Interviewer: The target is a DUF4327 domain-containing protein from Cyanophyceae.

Its sequence is: MSTGTLSTSQPTRYTIEVIREEARQLVEKGIISRKQPIYTLCQYIPAREWVCVECELEQCDYLLRDRIGDLLSHESWEND

The starting minibinder is: SPKEEAEEAEFLRQVLELGSRVASAIVQVRGIDNLEEVRNDAPRLIFIMIAIVRRGLVEKVEEAAKSEEERETFRELAEVTRNWIALVKAQ

The predicted pose of the binder on its target:
């Protein structure tokens, strides 16, 4: 059974898949919204991981102005 | 570790001091819509600075700066950010 429970322990690596799942859980819980910029996620990520997170976002061609909704649309809404 | 915590605290202090002075130039580069959300929020400012440095956007922010003083402040902030990136990667 899959749940949107926010994990209290951090993963060892922030891949794009992990970043999307964390963002999805935060949206489902109403903590953040799809209209907020992706950089809002930094409030929920340990500071030591921000470089890695930014690297993943750049590799996937996300812009600084992109929103959490843009991040989440890649997996869920691209399935026809 | 206490050393890593002290280095992080110094980095945050430098970002707040320098970044608040150049926040408008930073925000203009990518159409980030809320200057006040960014100006005095070190986490957001740091994340944006990491992106600017890593993606090679430093010159674009310099072009948006209003004065040579702002450009120098931004160059210092970019250097502080580069040092932080190197420090974190060395862990």

Every complex here is modelled, so structures and binding outcomes alike are predictions rather than measurements.

With the replacements I50A and R54K, does the binder still hold onto the target as well as before?

Designer: No, it is predicted to hold on far less well, so the start remains our reference, the best design so far. In the binder's third helix, Ile50 rests against target Val51 and Glu54, while Arg54 forms salt bridges with target Glu54 and Glu58. The variant cannot be placed reliably on the target. Lysine keeps the charge, whereas alanine gives up nonpolar surface, which may matter, but the two effects are not separated.

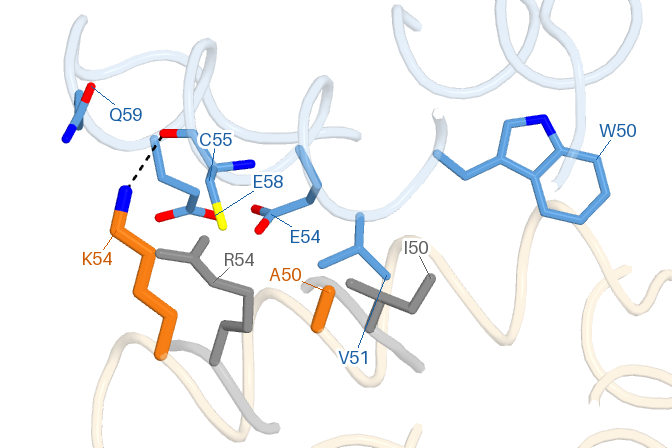
I50A and R54K, with old side chains gray, new ones orange, and target residues including Val51, Glu54 and Glu58 blue. The close-ups each come from a single predicted structure, whose polar contacts are dashed; a bond that most other predictions lack is treated as absent in the text.

Interviewer: How would you categorise P43I with R55A: affinity-enhancing, reducing or neutral?

Designer: Strongly affinity-reducing, by prediction. Binder Pro43 lies against target Trp50. Binder Arg55 pairs with target Glu54, touches Glu58 and hydrogen-bonds to the backbone of Tyr62. Alanine can supply neither the charge nor that bond, a plausible cost, though no dependable pose emerges to show what either new residue does.

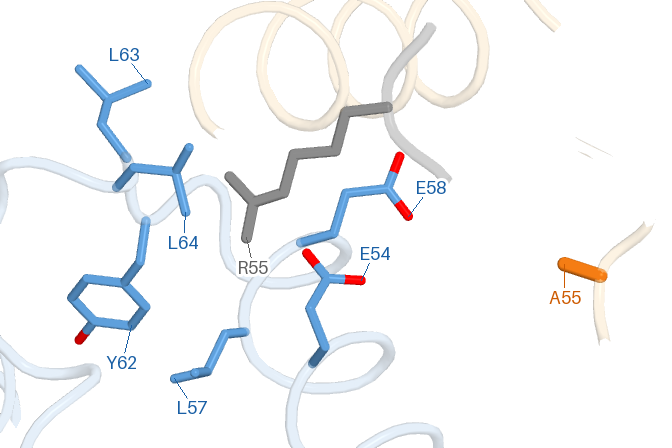
R55A laid onto the reference pose, near target Glu54, Glu58 and Tyr62.

Interviewer: Would V38N with V88E disrupt binding?

Designer: Yes, predicted binding is badly disrupted, and the binder's placement becomes uncertain. Binder Val38 only grazes target Tyr39, as binder Val88 does target Arg48 and Val51, so the contacts explain little. Polar replacements might instead unsettle the binder's second and fifth helices.

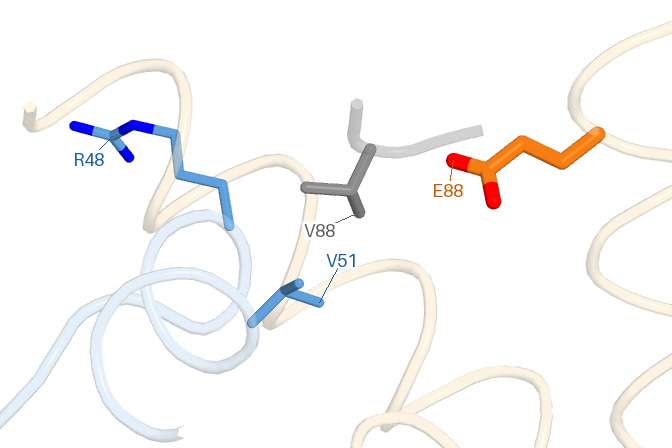
V88E laid onto the reference pose, near target Arg48 and Val51.

Interviewer: Does a variant with D33W and R55F bind less or more avidly than the reference?

Designer: Far less avidly in the prediction, again without a trustworthy pose. Asp33, in a binder loop, forms a salt bridge with target Arg67, and binder Arg55 forms one with target Glu54. Uncharged aromatic rings can make neither, so either loss could contribute.

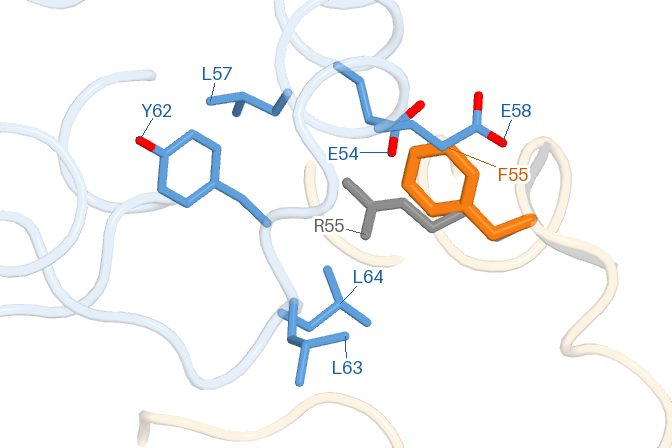
R55F laid onto the reference pose, near target Glu54, Glu58 and Tyr62.

Interviewer: How do P43R and R44I alter the way the binder recognises the target?

Designer: Predicted recognition improves, and this variant becomes the reference. Early in the binder's third helix, Arg43 meets target Trp50 as proline did. Binder Ile44 keeps the old arginine's contact with target Tyr39 but drops its hydrogen bond to Gln43. Elsewhere, binder Phe11 gains target Tyr39 and Arg65, while binder Arg30 leaves target Leu64. Isoleucine may suit the tyrosine ring, and arginine often sits well against tryptophan, but the credit belongs to the pair.

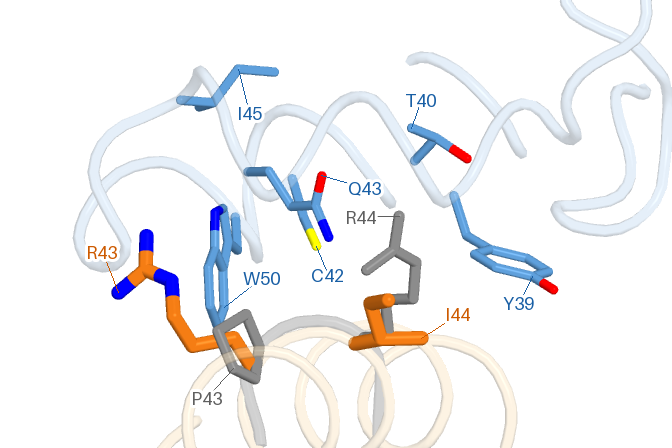
P43R and R44I with target Tyr39, Gln43 and Trp50.

Interviewer: Does the next step, R54P, leave the binder holding on as well as before?

Designer: No, its modelled hold is far weaker. Binder Arg54 reaches target Glu54, Cys55 and Glu58, whereas proline makes no lasting contact, and the binder shifts position. Proline lacks the backbone hydrogen-bond donor a helix needs, so it probably distorts this one.

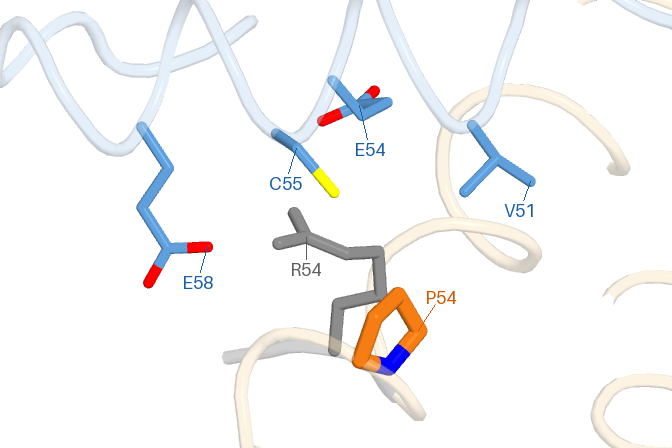
R54P with target Glu54, Cys55 and Glu58.

Interviewer: Which affinity category fits E4I with I48Q?

Designer: Affinity-reducing, by a large predicted margin. Binder Ile48 sits against target Tyr39, which glutamine only brushes. In the first helix, binder Glu4 has a faint contact with target Arg65 that isoleucine loses. Weaker nonpolar packing at the tyrosine seems the likelier cause, though this step does not isolate it.

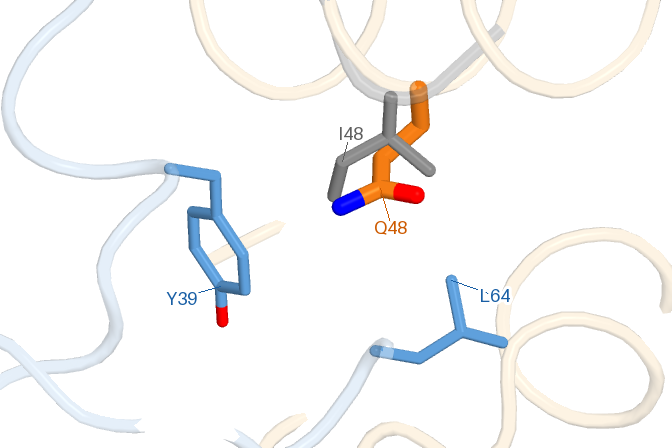
I48Q with target Tyr39 and Leu64.

Interviewer: Would V80T with W84Y disrupt binding?

Designer: No, predicted binding looks undisturbed, and the reference stays. In the binder's fifth helix, position 80 has no persistent target contact either way. Binder Trp84 leans on target Ala47, and tyrosine instead hydrogen-bonds to that residue's backbone, apparently an even trade.

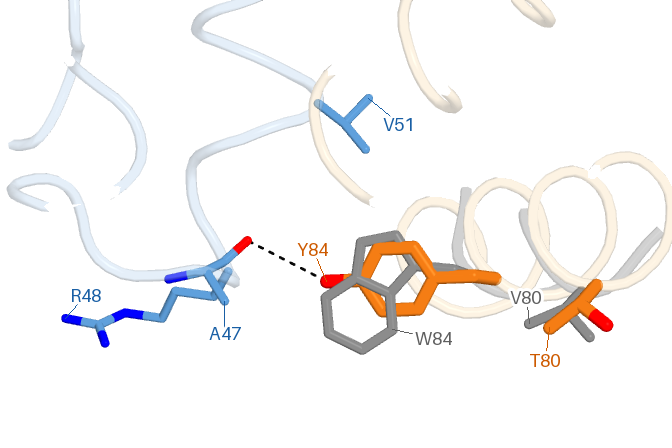
V80T and W84Y with target Ala47, Arg48 and Val51.

Interviewer: Does the R54N variant bind less or more avidly than the reference?

Designer: About equally avidly, as computed, so it is not carried forward. The salt bridges to target Glu54 and Glu58 go, but asparagine still touches Glu54 and hydrogen-bonds to it. Binder Glu7 also gains a salt bridge with target Arg65. A positive charge at binder position 54 therefore seems dispensable when other polar contacts stand in.

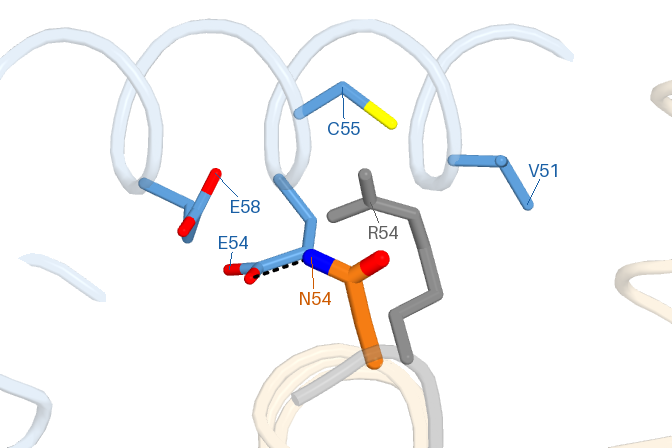
R54N with target Glu54, Cys55 and Glu58.

Interviewer: What do E7G and F47S do to recognition?

Designer: It worsens sharply in the prediction. Binder Phe47, midway along the third helix, nestles among target Tyr39, Cys42, Trp50, Val53 and Leu64. Serine reaches only Cys42 and Trp50 of these, and the pose moves. Leaving that hydrophobic patch underfilled probably hurts, although binder Gly7 also loses a marginal contact with target Arg65 and could loosen the first helix.

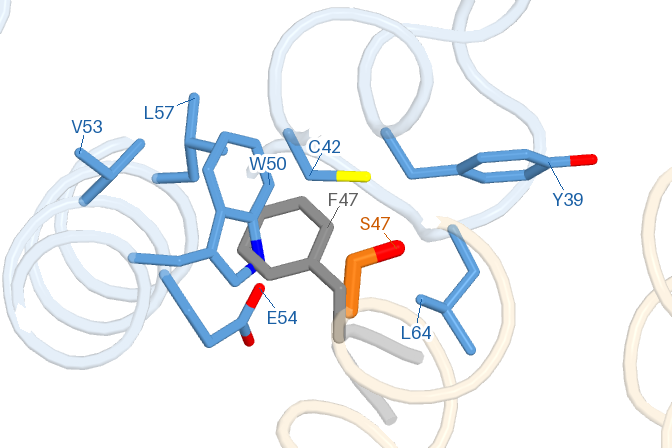
F47S with target Tyr39, Cys42, Trp50, Val53 and Leu64.

Interviewer: Does the R54W variant keep its hold on the target?

Designer: It is expected to hold on far less well. Tryptophan touches target Cys55 and hydrogen-bonds to Glu58, but loses arginine's salt bridges and its contact with target Glu54. Since asparagine manages without the charge, the ring's bulk or the missing Glu54 contact is the more plausible problem.

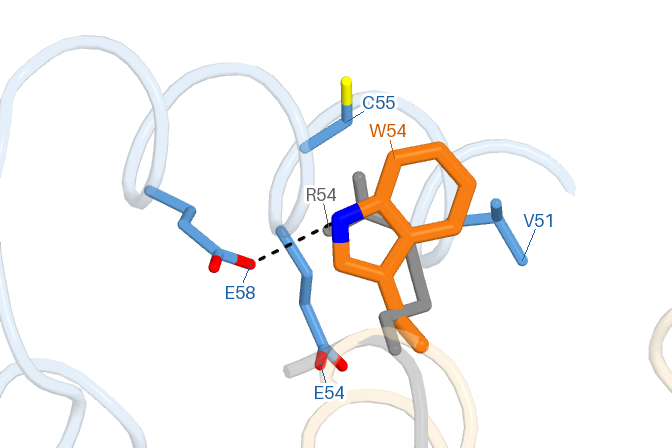
R54W with target Glu54, Cys55 and Glu58.

Interviewer: Is R43E with F47W affinity-enhancing, reducing or neutral?

Designer: Markedly affinity-reducing, by prediction. Binder Glu43 still meets target Trp50, and binder Trp47 keeps phenylalanine's partners while adding target Ile38, Leu41 and Ile45. More contact need not mean a better fit: the larger ring may crowd the patch, or glutamate may suit the target's tryptophan less than arginine does.

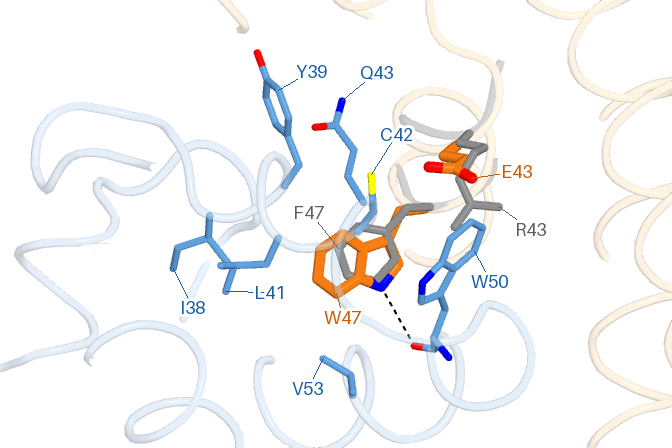
R43E and F47W with target Ile38, Tyr39, Leu41 and Trp50.

Interviewer: Would I48K with R54N disrupt binding?

Designer: Yes, computed binding suffers greatly. Binder Asn54 still touches target Glu54, though without its earlier hydrogen bond, and binder Lys48 lies against target Tyr39 as isoleucine did. Because R54N alone is neutral, suspicion falls on I48K, at least in this combination. A charge is probably unwelcome in that nonpolar setting.

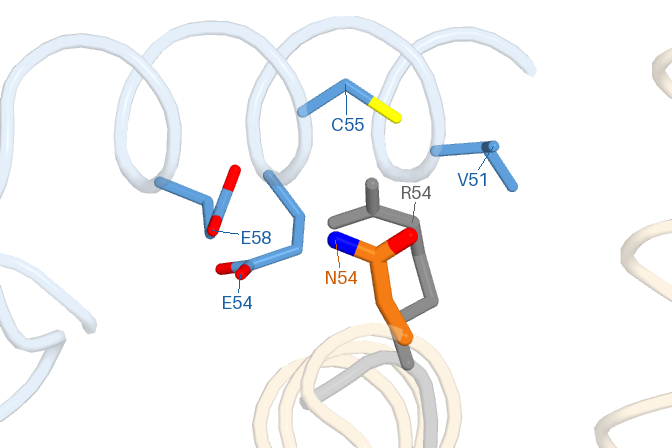
R54N with target Val51, Glu54 and Glu58.

Interviewer: With I44P and R55E, is binding less or more avid?

Designer: Much less avid, the prediction says. Binder Glu55 loses arginine's bonds to target Glu54 and Tyr62 and brings a negative charge close to target Glu58, so repulsion is likely. Binder Pro44 keeps target Tyr39 and adds Cys42, but may also strain its own helix.

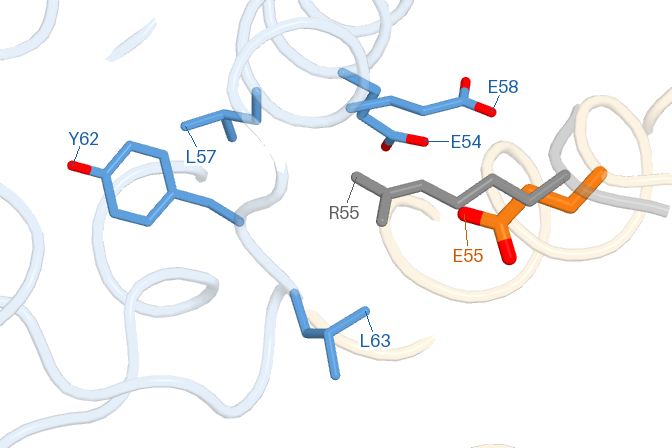
R55E with target Glu54, Glu58 and Tyr62.

Interviewer: How does R30M alter recognition?

Designer: Predicted recognition improves greatly, making this the new reference. Arg30, in the binder's first helix, has no stable target contact by now, and methionine merely skims target Arg65, so direct contacts do not explain the gain. Binder Ile32 and Glu37 now engage target Tyr39, Glu37 with a hydrogen bond, while binder Phe11 lets go of it. Methionine may help the neighbouring loop and second helix settle against the target.

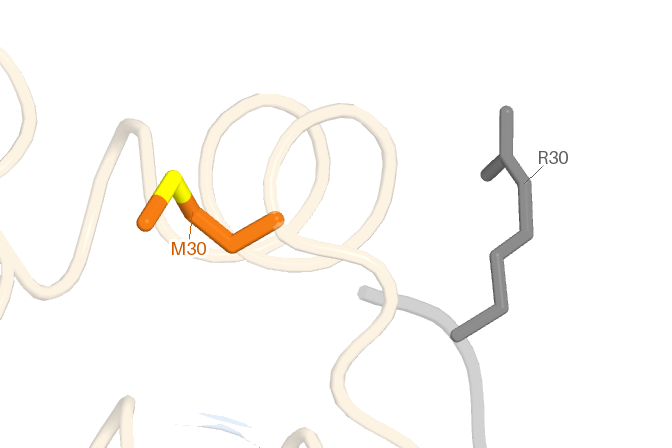
R30M, with the old binder laid onto the new pose and no target residue near enough to draw.

Interviewer: With I46G and Q91N added, does the binder hold on as well as before?

Designer: Yes, and it is predicted to hold even better, so both join the reference. Binder Ile46 rests on target Trp50, which glycine hardly reaches, while the binder's terminal Asn91 gains a light touch on target Arg48. Binder Arg43 now hydrogen-bonds to the backbone of target Cys42 and Ile45, and binder Trp84 reaches target Arg48. Removing bulk might allow that closer fit, but neither replacement is tested alone.

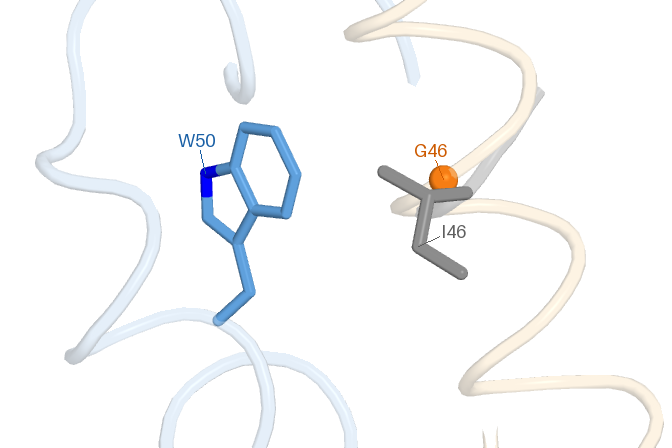
I46G with target Trp50.

Interviewer: How would you categorise E70D with W84Y?

Designer: Affinity-neutral in the prediction, so neither is kept. Binder position 70 makes no consistent target contact with either side chain. Binder Tyr84 touches target Ala47 and Arg48 more lightly than tryptophan does, again suggesting that either ring serves.

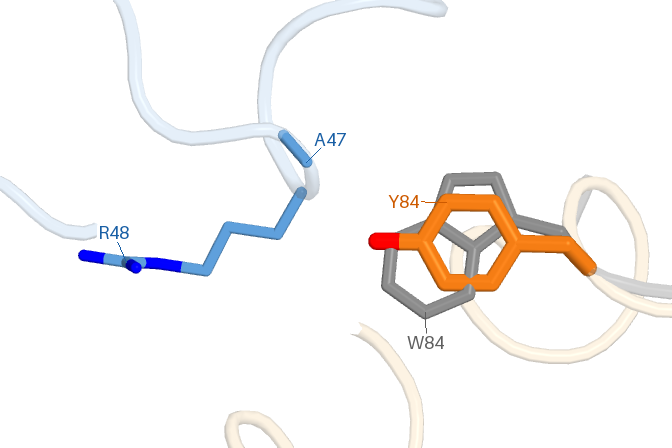
W84Y with target Ala47 and Arg48.

Interviewer: Which design ranks best overall?

Designer: The one carrying R30M, P43R, R44I, I46G and Q91N. It is predicted to bind far better than the start, and its interface is modelled with confidence.

Its sequence is: SPKEEAEEAEFLRQVLELGSRVASAIVQVMGIDNLEEVRNDARILGFIMIAIVRRGLVEKVEEAAKSEEERETFRELAEVTRNWIALVKAN

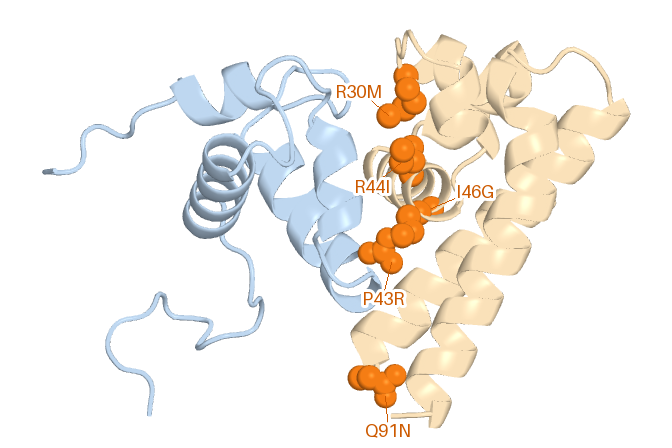
The final complex, with the target pale blue, the binder pale orange and side chains that differ from the start as orange spheres.

Interviewer: What does this target want from a binder?

Designer: The predictions favor a third helix that covers a hydrophobic patch and complements the acidic residues beside it, though much of the evidence comes from paired replacements. Binder Phe47 fills the patch between target Tyr39, Trp50 and Leu64. Binder Ile44 and Ile48 give Tyr39 nonpolar partners, and binder Ile50 covers target Val51. Binder Arg43 and Arg55 flank this core with hydrogen bonds to the target's backbone, and Arg55 also pairs with target Glu54.

Around that core, the predictions favor methionine over arginine at binder position 30, and Gly46 together with Asn91. They accept arginine or asparagine at 54, and tryptophan or tyrosine at 84. They disfavor proline or tryptophan at 54, along with variants that shrink or enlarge Phe47, put a polar or charged residue at 48, or give up Arg55.